Variants of a minibinder against a bacterial MarR family regulator

The binder covered an arginine-rich surface on a bacterial DNA-binding transcriptional regulator of the MarR family, extending from a helical face across neighboring strands to a loop. The structures and binding effects described here were predicted by computation, and none was measured in the laboratory.

Target sequence: MTALTDRGSEFSALLVEVFRLNGLLLAAGDELAAPAGLTSARWQVLGVVDHGPSTVAQVARTMGLTRQAVRQTANSLVGEGMLEFVDDPRDRRARLLALTPPGRTALREVERRQAEWADDVGARIPLAELRAVTGTLRDLGDLLDHR

Starting binder (67 residues): SKFGFTPEQKRVFANVVAQVIKDGGDTPDMIYANAKEELYFFADQHPEILSDKDVENLLEELKELLQ

This is the structural model for those sequences.
Amino acid sequence: MTALTDRGSEFSALLVEVFRLNGLLLAAGDELAAPAGLTSARWQVLGVVDHGPSTVAQVARTMGLTRQAVRQTANSLVGEGMLEFVDDPRDRRARLLALTPPGRTALREVERRQAEWADDVGARIPLAELRAVTGTLRDLGDLLDHR
Amino acid sequence: SKFGFTPEQKRVFANVVAQVIKDGGDTPDMIYANAKEELYFFADQHPEILSDKDVENLLEELKELLQ
């Protein structure tokens, strides 16, 4: 049986905290998004599409989700008038998801609330510590990225 | 059907339509848009079963069925 090194042990502890924080952040996102009629998942789909009209497959790749999970969320958003399907003038094979004016309004409201919340939470931690954590998480993400 | 689809092509078409309806597509436009993406995805993976032209023909059939 191979014992973990001190670094391996600390990395394992970090993973537990990352998973716990992820769950807490998603719950906070649901609370921030609820007044606009959104959830964290619906907010994230709108956020991806805000960067430009996108296929379900493109959204799924960006979010690291299955096409089926994204389609279910996107269909709900289309049914509520927050997204719409549009033609791709560069590719007749594709139908793109695009924000509607109501969808953009909802996204902007959630973004304003998130900015206030992020400023409030971030003010409770020294800036140098936030930067160090962000840098380490970025480095770990790059290390684990299969590209 | 006014197109000569093979049994395998018919099976793929039926499975795609069933899948996109199961995924919450409840209007003709949603069903069509989602099926279009899935059929072309399949054709890219299995061009020996469905060509892009076969997908175009399947989508023509679907449009008429959804009317």
């Amino acid at each position: 049986m191979t014992a973990l090194t001190d670094r391996g042990s600390e990395f394992s502890a970090l993973l537990v905290e990352v998973f716990r924080l992820n769950g807490l952040l998603l719950a906070a996102g649901d609370e921030l998004a609820a007044p606009a009629g959104l959830t964290s998942a619906r907010w994230q789909v709108l956020g991806v599409v805000d960067h430009g009209p996108s296929t379900v497959a493109q959204v799924a790749r960006t979010m690291g989700l299955t096409r089926q999970a994204v389609r279910q969320t996107a269909n709900s958003l289309v049914g509520e008038g927050m997204l719409e399907f549009v033609d791709d003038p560069r590719d007749r094979r594709a139908r793109l998801l695009a924000l509607t004016p109501p969808g953009r309004t909802a996204l902007r409201e959630v973004e304003r609330r998130q900015a206030e919340w992020a400023d409030d939470v971030g003010a409770r931690i020294p800036l140098a510590e936030l930067r160090a954590v962000t840098g380490t998480l970025r480095d770990l993400g790059d290390l684990l990225d299969h590209r | 059907s006014k197109f000569g689809f093979t049994p395998e092509q018919k099976r793929v078409f039926a499975n795609v339509v069933a899948q996109v309806i199961k995924d919450g597509g409840d209007t003709p436009d949603m069903i069509y848009a989602n099926a279009k993406e899935e059929l072309y995805f399949f054709a890219d993976q299995h061009p020996e079963i469905l060509s892009d032209k076969d997908v175009e023909n399947l989508l023509e059939e679907l449009k008429e069925l959804l009317q």

Binder helix 2 supplied most of the contacts, joined by Asp23 of helix 1 and Asp52 of helix 3. Each variant was compared with the parent sequence, meaning the best design up to that point.

Variant 1. The binder with Glu37→Tyr was predicted to bind far less avidly than the parent sequence. Glu37, in helix 2, had rested against target Val56 and hydrogen-bonded to the backbone of Ala57. With tyrosine, no reliable binding arrangement emerged, suggesting that a bulky ring could not stand in for the carboxylate.

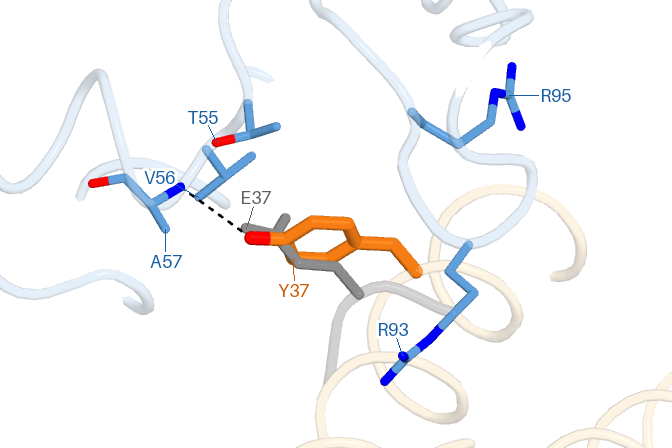
Glu37→Tyr, with the old side chain in gray, the new one in orange, and target Thr55, Val56, Ala57, Arg93 and Arg95 in blue. Each close-up shows one of several predicted models, with close polar atoms joined by dashes; the text counts only contacts that most of the models share.

Variant 2. The modelled complex with Phe41→Glu was about as tight as that of the parent sequence, which was retained. The helix 2 phenylalanine had lain against target Arg67, whereas glutamate only grazed it. The ring appeared dispensable, and the opposite charges produced no salt bridge.

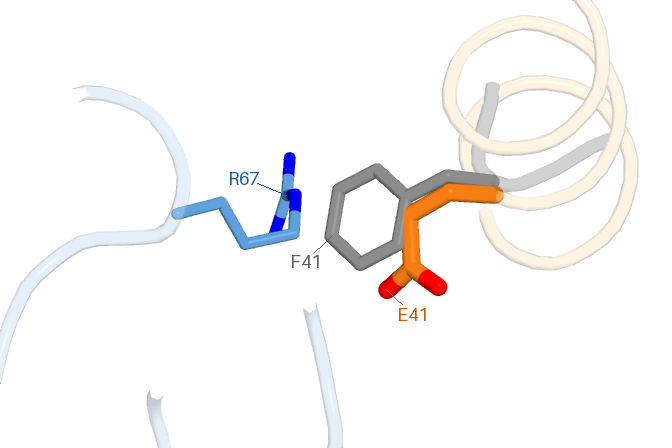
Phe41→Glu beside target Arg67.

Variant 3. Glu37→Asp had a roughly neutral predicted effect and was not kept. The shorter side chain lost the backbone hydrogen bond and only brushed target Thr55, Val56, Ala57 and Arg71. A compact acidic group may therefore have mattered more than those exact contacts.

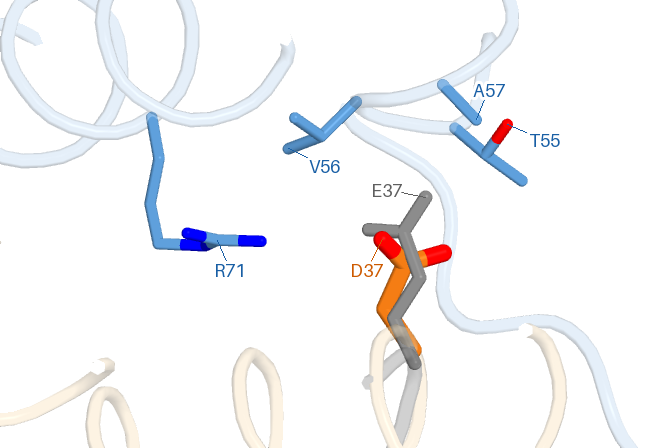
Glu37→Asp with target Thr55, Val56, Ala57 and Arg71.

Variant 4. The binder with Tyr40→Ser was expected to bind far less avidly than the parent sequence. Tyr40, in helix 2, had packed against target Arg93, and the serine variant could not be placed with confidence. Serine retained a hydroxyl but lacked the broad ring that probably supported the arginine.

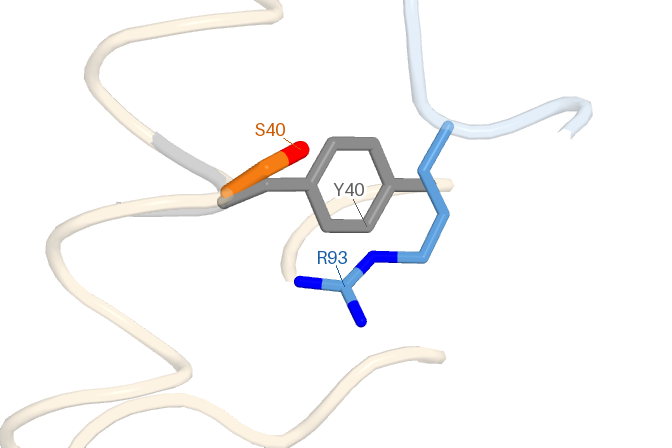
Tyr40→Ser, laid onto the pose of the parent sequence, with target Arg93.

Variant 5. The computed complex with Asp44→Leu was less tight than that of the parent sequence. Asp44, in helix 2, had formed a salt bridge with target Arg93, while the variant's binding position was uncertain. Leucine's inability to pair with that charge was a plausible cause.

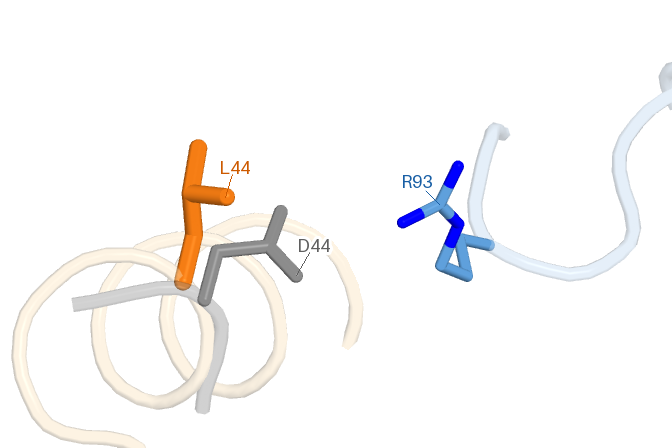
Asp44→Leu near target Arg93.

Variant 6. Asp52→Leu was predicted to be about neutral for binding and was not adopted. This helix 3 position went from packing and a salt bridge with target Arg93 to a marginal contact. Binder Asn34 switched its hydrogen bond from target Asn75 to Arg95, with which binder Glu37 also gained packing and a salt bridge. Binder Met30 and Ala33 lost their contacts with target Val78 and Phe85, respectively. The gains may have offset the losses.

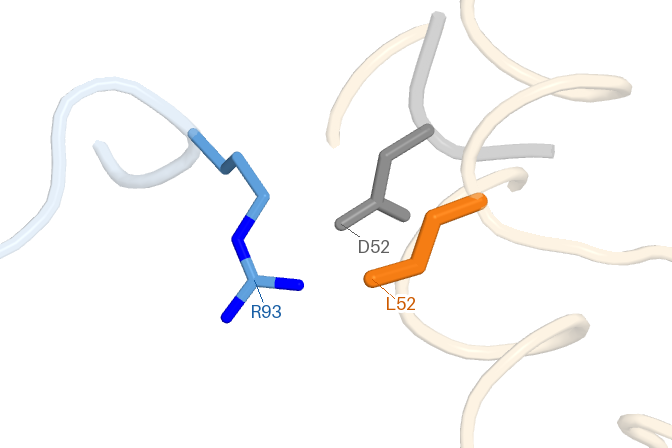
Asp52→Leu with target Arg93.

Variant 7. The binder with Glu37→Ile was predicted to hold the target much less avidly than the parent sequence did. No dependable pose replaced the one in which glutamate had met target Val56 and Ala57. Together with the tyrosine and aspartate results, this pointed to a preference for a carboxylate over hydrophobic bulk.

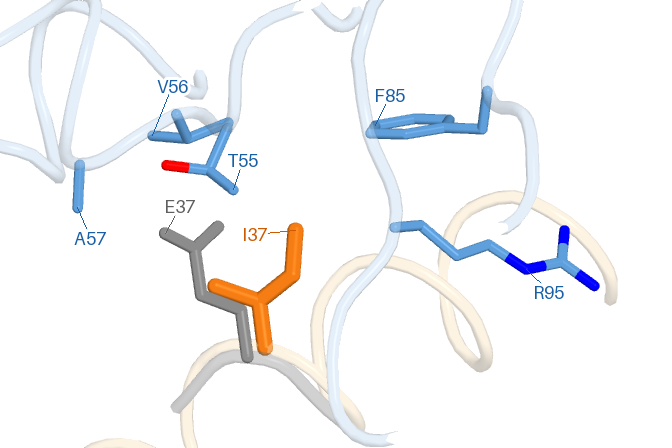
Glu37→Ile with target Thr55, Val56, Ala57, Phe85 and Arg95.

Variant 8. The modelled complex with Tyr40→Glu was far weaker than that of the parent sequence. The ring that had met target Arg93 was gone, and the binder's placement became uncertain. As with serine, the missing aromatic surface was the likely cause, and a complementary charge did not compensate.

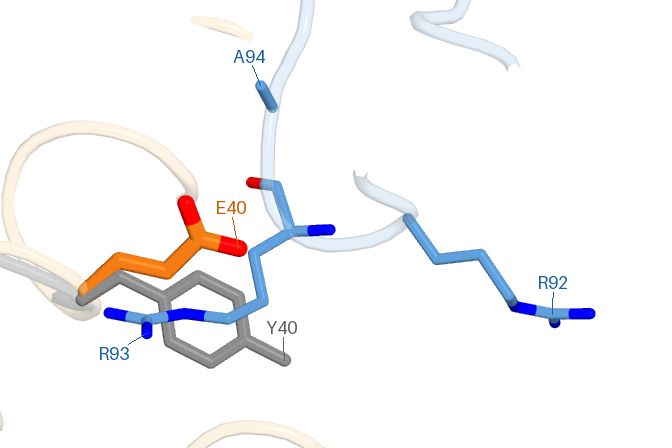
Tyr40→Glu, superimposed on the pose of the parent sequence, with target Arg92, Arg93 and Ala94.

Variant 9. Met30→Leu had essentially no computed effect on binding, so methionine stayed. Leucine preserved the packing of this helix 2 position against target Asn75 and Val78 and also reached Phe85. Either hydrophobic side chain seemed adequate for this largely nonpolar patch.

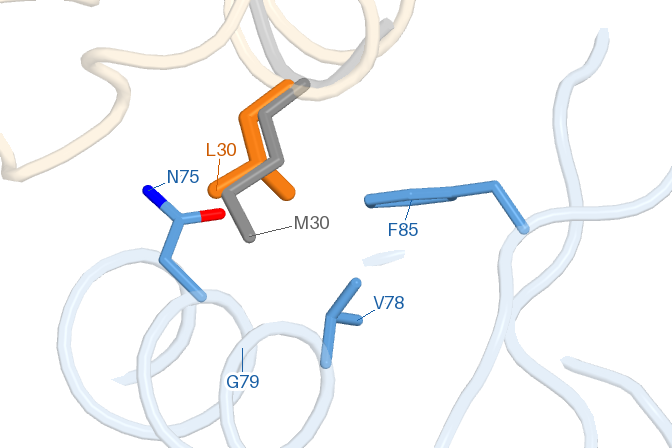
Met30→Leu with target Asn75, Val78, Gly79 and Phe85.

Variant 10. The binder with Gly25→Ala was expected to bind more avidly, and it became the parent sequence. This loop position made only glancing contact with target Asn75 before and after, but binder Asp23 gained a hydrogen bond to target Gln72. Alanine, being less flexible than glycine, may have steadied the loop and helped position Asp23.

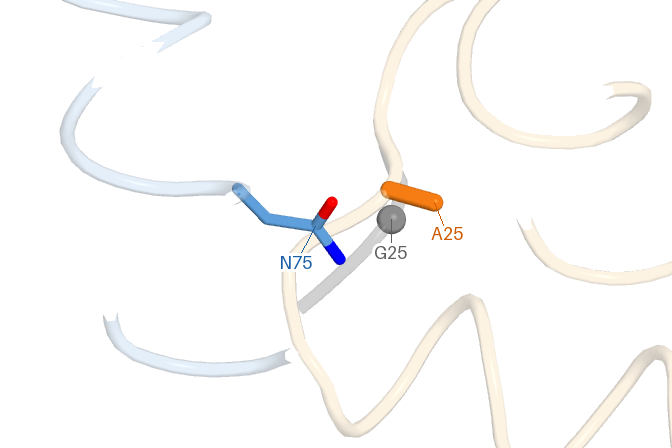
Gly25→Ala near target Asn75.

Variant 11. The predicted complex with Asp29→Lys was looser than that of the parent sequence. Neither residue at this helix 2 position touched the target consistently. However, binder Ala33 lost its packing against target Arg95, and binder Lys36 now lay close to that arginine's like charge. Added positive charge may have been unwelcome near so basic a surface.

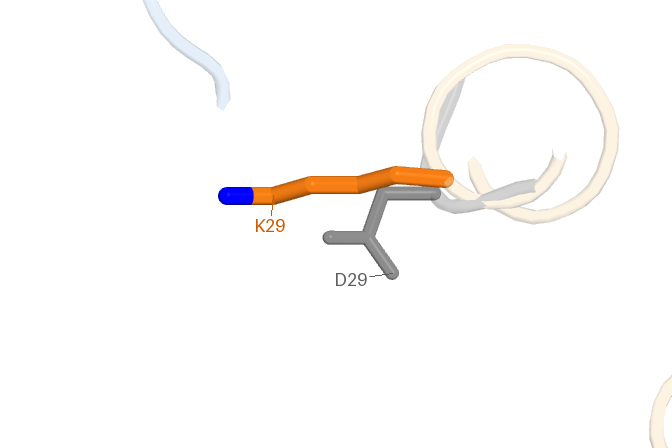
Asp29→Lys, with no target residue near enough to be drawn.

Variant 12. Gly24→Leu was computed to be unfavorable for binding. The loop glycine had skimmed target Asn75, and leucine made similarly faint contact with Gln72 and Asn75. These contacts did not explain the loss, although the loop may have needed glycine's backbone freedom here.

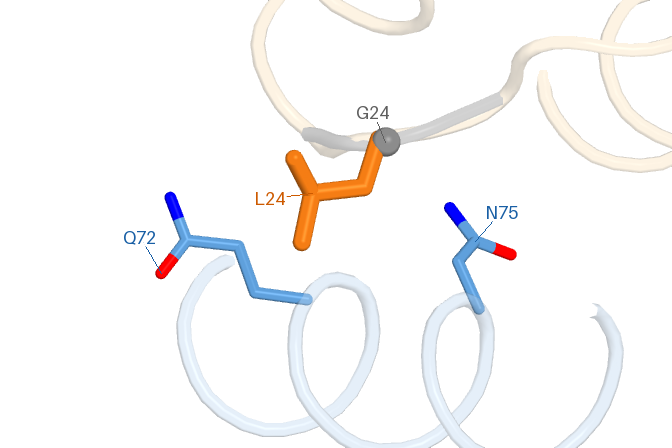
Gly24→Leu with target Gln72 and Asn75.

Variant 13. The binder with Asp44→Glu was predicted to bind less avidly than the parent sequence. Despite keeping the charge, glutamate lost the salt bridge to target Arg93 and made no persistent contact. Taken with the leucine result, this suggested that both charge and side-chain length mattered.

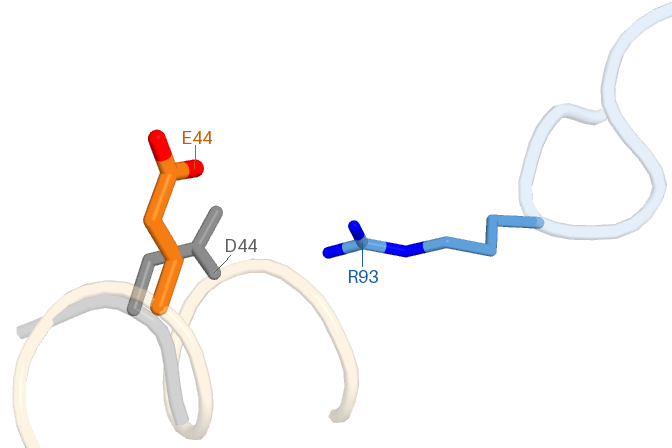
Asp44→Glu with target Arg93.

Variant 14. The modelled complex with Lys36→Leu was far tighter, and the mutation joined Gly25→Ala in the parent sequence. Lys36, in helix 2, had hydrogen-bonded to the backbone of target Arg92 and lain against Arg93 and Arg95. Leucine gave up that bond but packed against Arg93, Ala94 and Arg95. It probably relieved charge repulsion while fitting the nonpolar parts of these target residues.

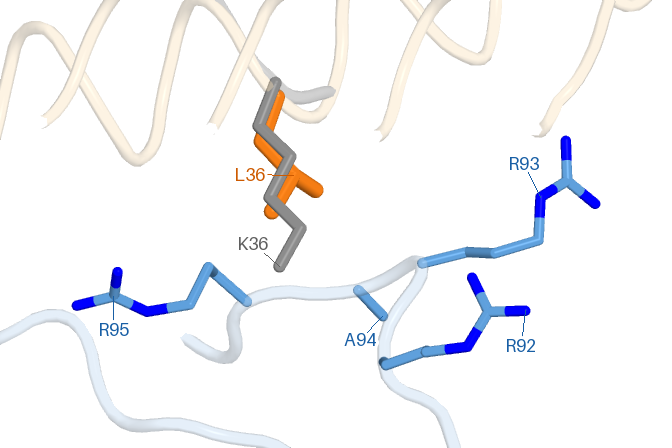
Lys36→Leu with target Arg92, Arg93, Ala94 and Arg95.

Variant 15. Phe41→Tyr was about neutral for predicted binding and was not carried forward. Both rings rested against target Arg67, and a new contact between binder Tyr32 and target Arg95 brought no evident benefit. As with glutamate, position 41 appeared tolerant.

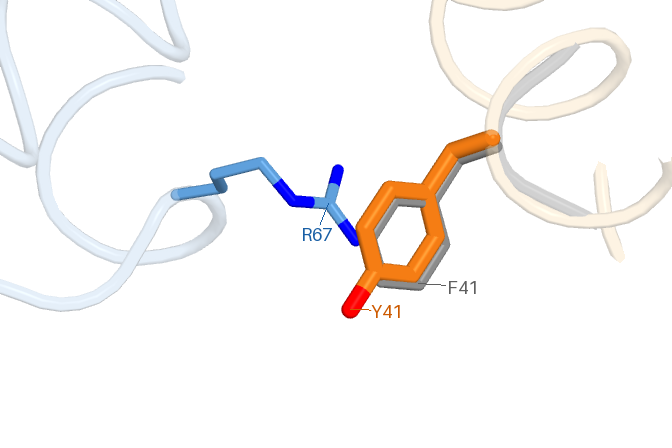
Phe41→Tyr beside target Arg67.

Variant 16. The binder with Ala33→Phe was expected to bind less avidly than the parent sequence. Like alanine, phenylalanine at this helix 2 position contacted target Phe85 and Arg95, but binder Leu36 lost its packing against target Arg93. The larger side chain may have crowded the site and disturbed the next helical turn.

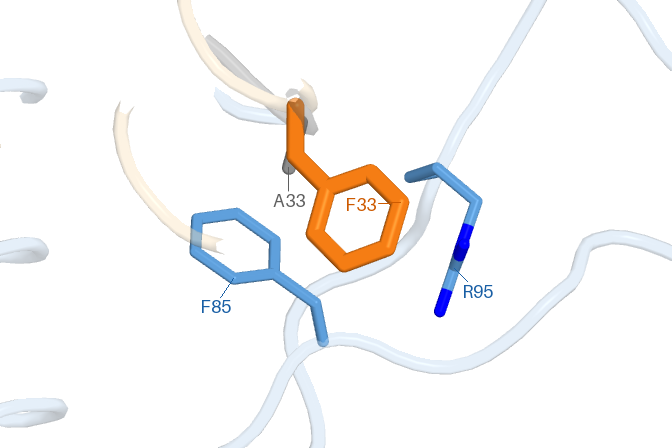
Ala33→Phe with target Phe85 and Arg95.

The best design overall carried Gly25→Ala + Lys36→Leu. It had a confidently modelled interface and was predicted to bind far better than the starting binder.

Final binder: SKFGFTPEQKRVFANVVAQVIKDGADTPDMIYANALEELYFFADQHPEILSDKDVENLLEELKELLQ

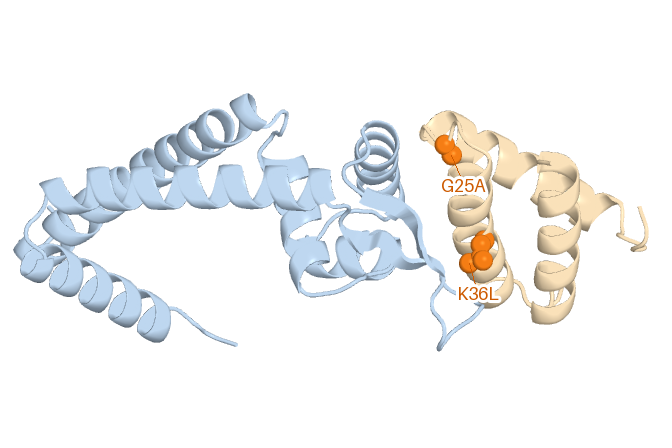
The final complex, with the target in pale blue, the binder in pale orange, and the Gly25→Ala + Lys36→Leu side chains as orange spheres.

Overall, the predictions favored a binder that met the target's arginines with acidic and nonpolar side chains, chiefly from helix 2. Along target residues 92–95, they favored leucine at binder position 36, a small residue at 33, the tyrosine ring at 40 and the short carboxylate of aspartate at 44. Binder position 37 called for glutamate or aspartate, and the loop fared best with Gly24 and Ala25. Positions 30, 41 and 52 tolerated the replacements tried. The final interface also included salt bridges from binder Asp23 to target Arg71, Glu38 to Arg67 and Arg71, and Glu56 to Arg92, plus a hydrogen bond from binder Asn34 to target Asn75, although these binder positions were not varied. The predictions disfavored lysine at binder positions 29 and 36, added bulk at 24 and 33, removal of the acid at 37 or the ring at 40, and a longer or uncharged side chain at 44.